Client: The target is a bacterial antibiotic biosynthesis monooxygenase: MAIRVGLLVTIEAKPTKGDEVASFLESAQKLVEQEPATVTWYAVRLGPTSFGIFDTFGDDEGRQAHLSGAVAEALGKAAPDLLAAPPEIRPVEVLATTTRR

The starting minibinder is: MRITIVVSVEEAEEVVRELKEELGIDNEFKFSPDKHSFLYNDDGDFIVVFRAGDRVKIVVRRR

Folding the sequences together gives this model.
């Protein structure tokens, strides 16, 4: 599947919830693995309470499905207790990728 | 349990404001054509706001 679009997401945990957000993101991997339209997904820790996600899709339809899928459900339950603010979610066009064999 | 609403850019802020009031969602909303929004309350309800072409989609999850 050709990668065309993605999401750049930043997440800030509440001051004492950094490890809990890290665990949430690790558990979200299994939900994402069930999404047929999500081609790549990376969750990263930028600092004690700061996190990022970069994920990619073949088209906007797949991106929309991810935004309202099982990860959104899980986030809606976890966010009030764990996040300092709503995630910042930026739709992006993917200009280039590389893959090692 | 999930409803998708499709509106113009001009309508989006008012529709989101009405939904926030109805669901008791306190997160600040700043519409931006280059950002999507995920807004939520303490009860597991949420609103996802994203651009779809020249329209805005608002996905509402309520219990």
């Amino acid at each position: 599947m050709a990668i065309r679009v993605g999401l750049l997401v930043t997440i800030e945990a509440k001051p004492t919830k950094g490890d809990e957000v890290a665990s949430f993101l690790e558990s979200a991997q299994k939900l994402v693995e069930q999404e047929p339209a999500t081609v790549t997904w990376y969750a990263v820790r930028l600092g004690p309470t700061s996190f990022g996600i970069f994920d990619t899709f073949g088209d906007d339809e797949g991106r929309q499905a991810h935004l309202s899928g099982a990860v959104a459900e899980a986030l809606g339950k976890a966010a009030p207790d764990l996040l300092a603010a709503p995630p910042e979610i930026r739709p992006v066009e993917v200009l280039a990728t590389t893959t090692r064999r | 349990m999930r409803i998708t609403i499709v509106v113009s850019v001009e309508e989006a802020e008012e529709v989101v404001r009405e939904l926030k009031e109805e669901l008791g969602i306190d997160n600040e909303f700043k519409f931006s054509p280059d950002k999507h929004s995920f807004l939520y309350n303490d009860d597991g309800d949420f609103i996802v706001v994203f651009r779809a072409g020249d329209r805005v989609k608002i996905v509402v999850r309520r219990r």

Consultant: The structures and binding outcomes here are all predictions, with no measurements behind them.

Client: The first step is F38S, on the binder's second strand. What happens?

Consultant: F38 rests against the target's A72, L75, G76 and P87. Serine is expected to reduce affinity sharply, and no reliable bound structure emerges. It is probably too small and polar to cover this nonpolar patch. The starting design remains the reference, meaning the best so far, on which each change is made.

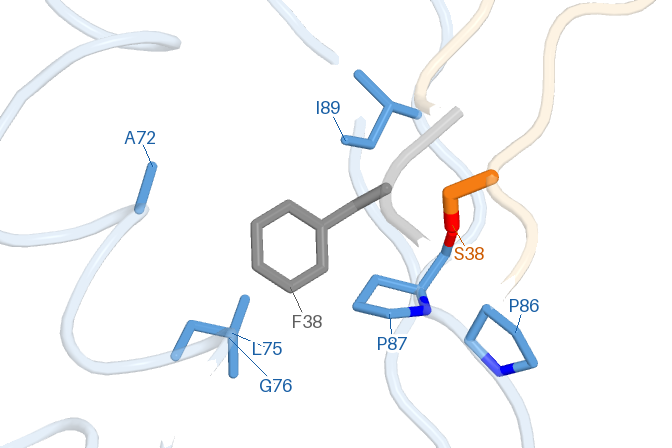
F38S near target A72, L75, G76 and P87, with the old side chain gray, the new one orange and target residues blue. Only one of the repeated predictions is pictured each time, with dashes for its possible hydrogen bonds; some don't hold up in repeat predictions, and the text doesn't count them.

Client: What about Y40W, on the same strand?

Consultant: Y40 touches target A79, P80 and P86. Tryptophan comes out behind in the prediction. It keeps those contacts and adds target L83, A85 and P87, while binder F46 reaches target G76. The contacts don't explain the loss, though the larger ring may fit less comfortably.

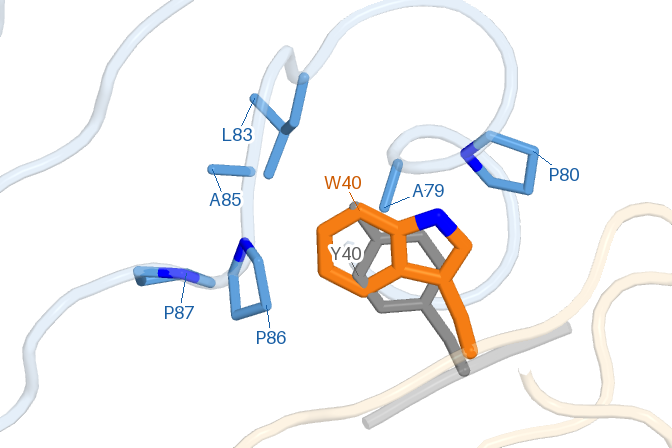
Y40W with target A79, P80, L83, A85, P86 and P87.

Client: And L39T, between those two positions?

Consultant: L39 has no lasting contact with the target. The change is expected to reduce affinity, and the binder's placement becomes uncertain. Neighboring side chains on a strand point opposite ways, so leucine may support the binder's own fold.

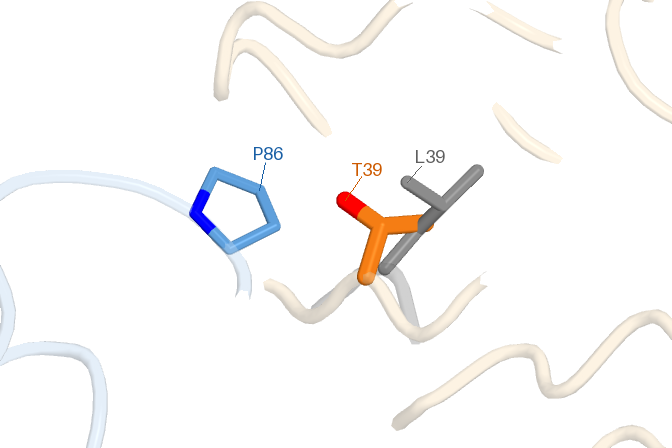
L39T with target P86.

Client: How does F50L fare on the third strand?

Consultant: F50 lies against Q64 and L67 on a target helix. The prediction puts leucine behind the reference. It touches the same residues, so the contacts offer no clear reason.

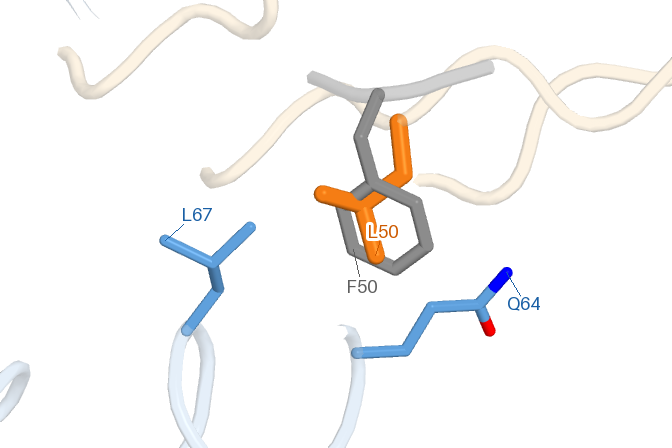
F50L beside target Q64 and L67.

Client: What if that change is F50Q instead?

Consultant: Again it replaces the ring against target Q64 and L67. Predicted affinity is about level, and the reference keeps F50. Glutamine also touches both residues, which suggests that this position needs neither an aromatic nor a strongly hydrophobic side chain.

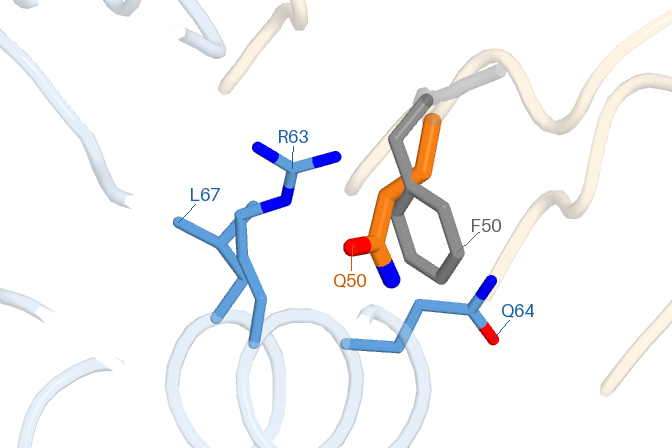
F50Q with target R63, Q64 and L67.

Client: What does R61H do on the fourth strand?

Consultant: R61 leans on target E73 and forms a salt bridge with it. Histidine is expected to reduce affinity. It only grazes target S68, and binder R2 loses its own bridge to E73, although binder F46 gains contact with target G76. Leaving that glutamate without its positive partners is the likely cost.

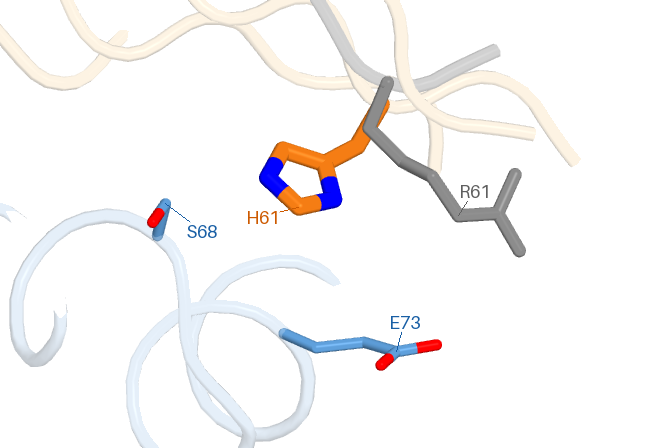
R61H near target S68 and E73.

Client: And K57D, also on that strand?

Consultant: K57 makes a hydrogen bond to target Q64. Aspartate comes out far behind in the prediction, with no dependable binding arrangement. Short and negatively charged, it probably cannot replace lysine's long reach as a hydrogen bond donor.

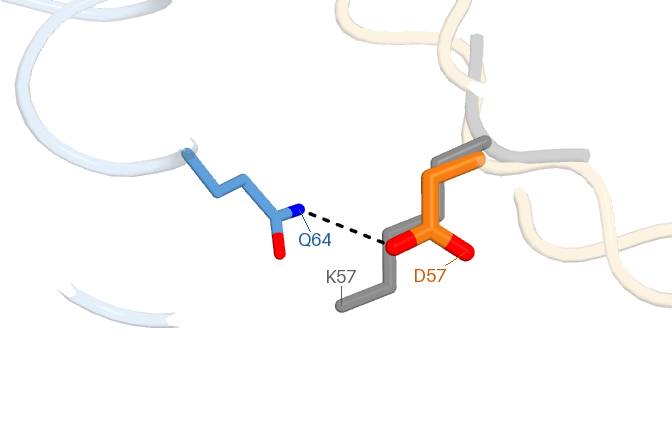
K57D beside target Q64.

Client: Back on the second strand, what about Y40I?

Consultant: The tyrosine sits against target A79, P80 and P86. A large reduction in affinity is expected, and the new contacts cannot be assigned with confidence. Isoleucine branches close to the backbone and lacks the flat face that likely suits those prolines.

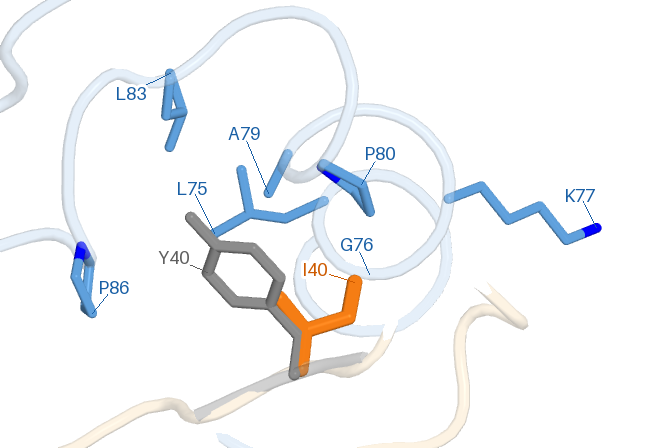
Y40I laid onto the earlier design's pose, near target A79, P80 and P86.

Client: How does Y40V compare with the reference?

Consultant: It removes the same ring from target A79, P80 and P86. Valine falls far behind in the prediction, without a trustworthy complex. It is shorter than isoleucine and presumably cannot span this surface either.

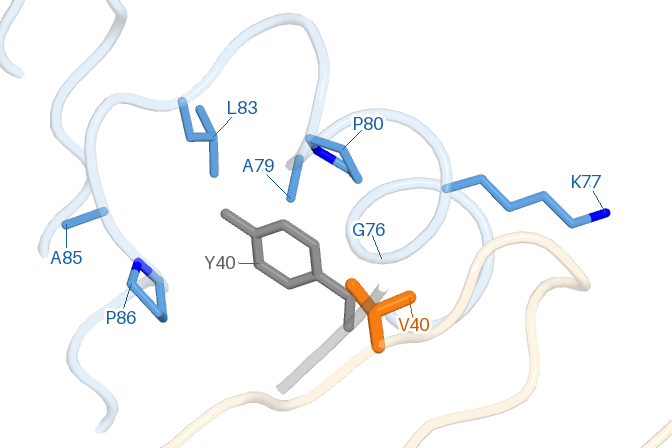
Y40V among target residues including A79, P80 and P86.

Client: What happens with K57H?

Consultant: This replaces the lysine that bonds to target Q64. It is expected to reduce affinity greatly, and the binding geometry is unresolved. Histidine can form hydrogen bonds but is shorter and mostly neutral. Taken with aspartate, that suggests lysine's length, its charge or both matter.

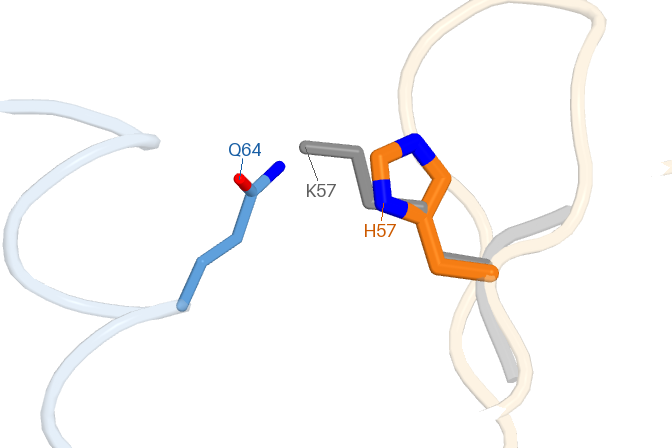
K57H with target Q64.

Client: And R51E, on the third strand?

Consultant: R51 makes no consistent target contact. The charge reversal leaves predicted affinity essentially unchanged and is not carried forward. Glutamate just brushes target D60 and Q64, while binder V48 picks up target L67. Position 51 seems too peripheral for its charge to matter much.

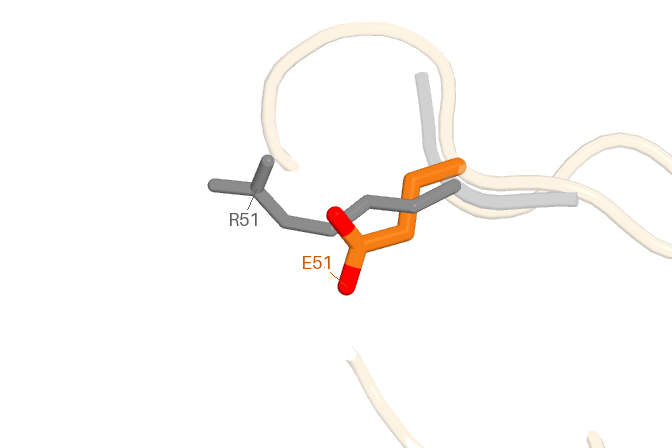
R51E, with no target residue close enough to draw.

Client: What about R2Y, on the first strand?

Consultant: R2 donates a hydrogen bond to the backbone of target S68 and pairs with target E73. The prediction places tyrosine far behind and gives it no credible docking position. Arginine's charged tip can serve both partners at once, which a neutral ring probably cannot.

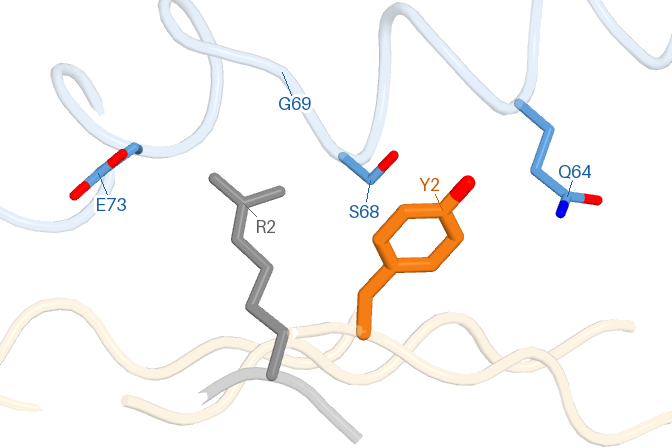
R2Y near target Q64, S68, G69 and E73.

Client: How does F46R turn out?

Consultant: F46, on the third strand, presses against target A72 and E73. Arginine is expected to reduce affinity severely, leaving no reliable picture of the interface. Despite the nearby negative charge, this spot appears to need a nonpolar face against the helix.

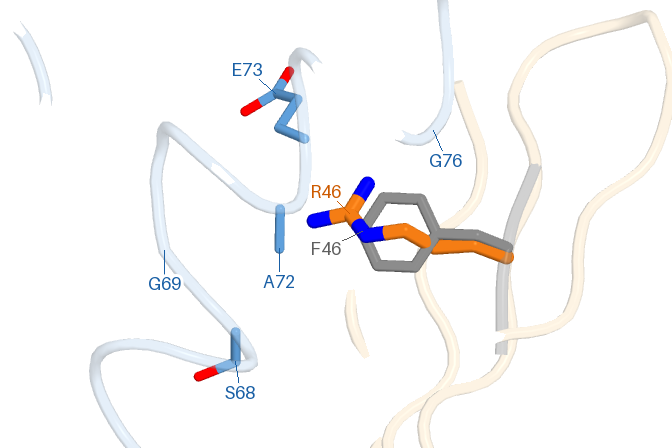
F46R with target residues including A72, E73 and G76.

Client: And D45E, right next to it?

Consultant: D45 has no persistent contact with the target. Glutamate comes out ahead in the prediction, so the reference now carries D45E. It has no persistent contact either, leaving the gain unexplained by the interface. Glutamate generally suits strands better than aspartate, so it may steady the one that holds F46.

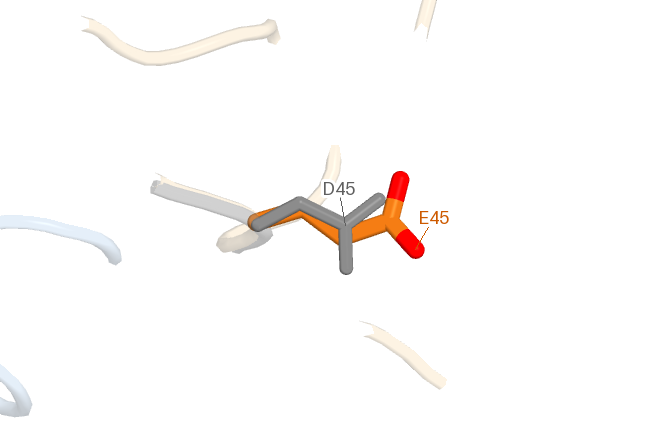
D45E, with no target residue within drawing range.

Client: On that new reference, what does Y40L do?

Consultant: It replaces the tyrosine against target A79, P80 and P86. Expected affinity drops steeply, and no convincing bound arrangement appears. Leucine branches farther out than isoleucine or valine, so their shared problem is probably the missing aromatic ring. Tryptophan's milder loss fits that reading.

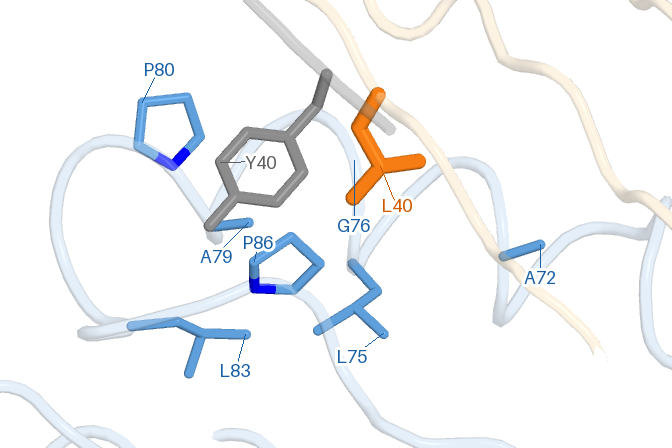
Y40L near target A79, P80, L83 and P86.

Client: What about F38Y?

Consultant: F38 covers target A72, L75, G76 and P87. Tyrosine comes out behind in the prediction. It retains those contacts and adds hydrogen bonds to the backbone of A72 and G76. Those bonds may not repay the cost of taking a hydroxyl out of water and into a snug, nonpolar site.

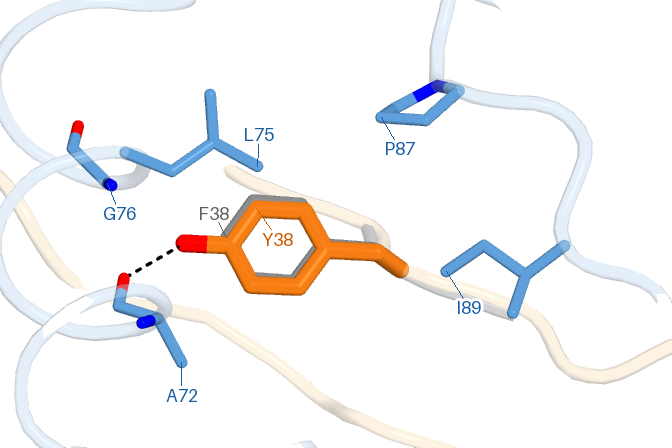
F38Y with target A72, L75, G76, P87 and I89.

Client: And H36A, in the loop before that strand?

Consultant: H36 contacts target L67, I89 and P91, and its backbone forms a hydrogen bond with that of I89. Alanine is expected to enhance affinity greatly, and joins D45E in the reference. It keeps L67, I89 and the backbone bond but gives up P91. Binder V48 gains target L67, while binder R61 stops leaning on target E73 but keeps the salt bridge. The smaller side chain may let the two backbones settle together more easily.

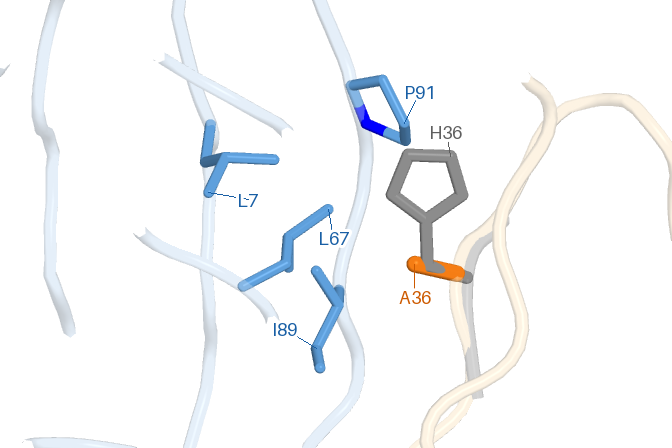
H36A with target L7, L67, I89 and P91.

Client: How does R61F fare from there?

Consultant: R61 now contributes just its salt bridge to target E73. Phenylalanine trails the reference in the prediction. Its ring meets target S68 and E73, binder R2 gains a hydrogen bond to S68, and binder F46 reaches target G76. However, R2 loses its bridge to E73, and binder A36 loses target L67. As with histidine, the new contacts apparently don't make up for the lost charge pairing.

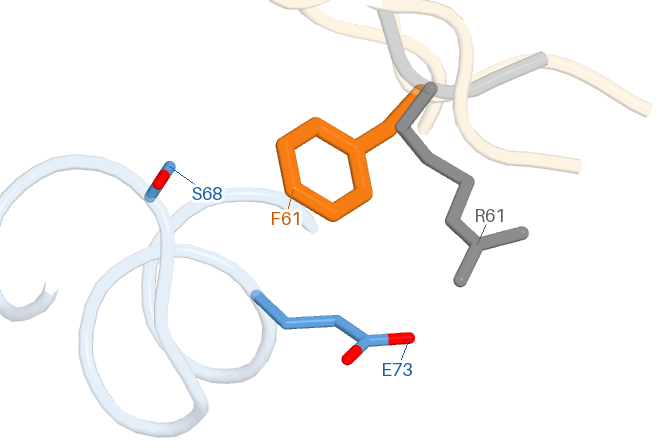
R61F beside target S68 and E73.

Client: What does D42N do?

Consultant: D42, in a binder loop, only skims target P80. Predicted affinity stays about the same, so the reference keeps aspartate. Asparagine skims P80 too, suggesting that the charge here contributes little.

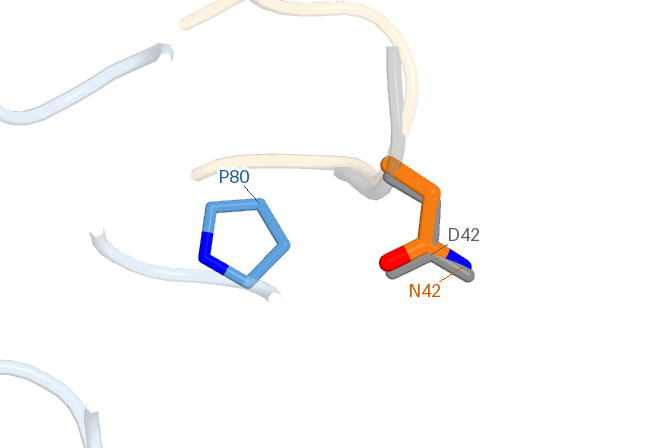
D42N near target P80.

Client: Which design is best overall?

Consultant: The one carrying H36A and D45E, which comes out far ahead of the start in the prediction and has a confidently modelled interface. Its sequence is: MRITIVVSVEEAEEVVRELKEELGIDNEFKFSPDKASFLYNDDGEFIVVFRAGDRVKIVVRRR

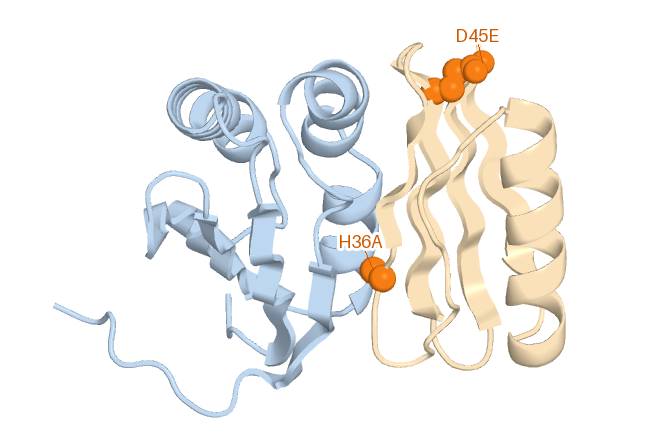
The whole final complex, with the target pale blue, the binder pale orange and the side chains changed by H36A and D45E as orange spheres.

Client: So what does this target want from a binder?

Consultant: The predictions favor aromatic rings across its helix and proline-rich loop: binder F38 on target A72, L75, G76 and P87, binder Y40 on target A79, P80 and P86, and binder F46 on target A72 and E73. They also favor long, positive side chains, with binder R2 and R61 pairing with target E73 and binder K57 reaching target Q64.

At binder position 36, they prefer a small alanine that preserves the backbone bond to target I89. Away from direct contact, they favor E45 and L39, possibly for the fold's sake. Binder position 50 accepts phenylalanine or glutamine, and positions 42 and 51 tolerate the charge changes tried.

They argue most strongly against small or aliphatic replacements for the rings at binder positions 38 and 40, arginine at 46, and giving up R2 or K57. Smaller penalties go with tyrosine at 38, tryptophan at 40, leucine at 50 and a ring at 61. Several of those add contacts, so touching more of this target does not by itself raise predicted affinity.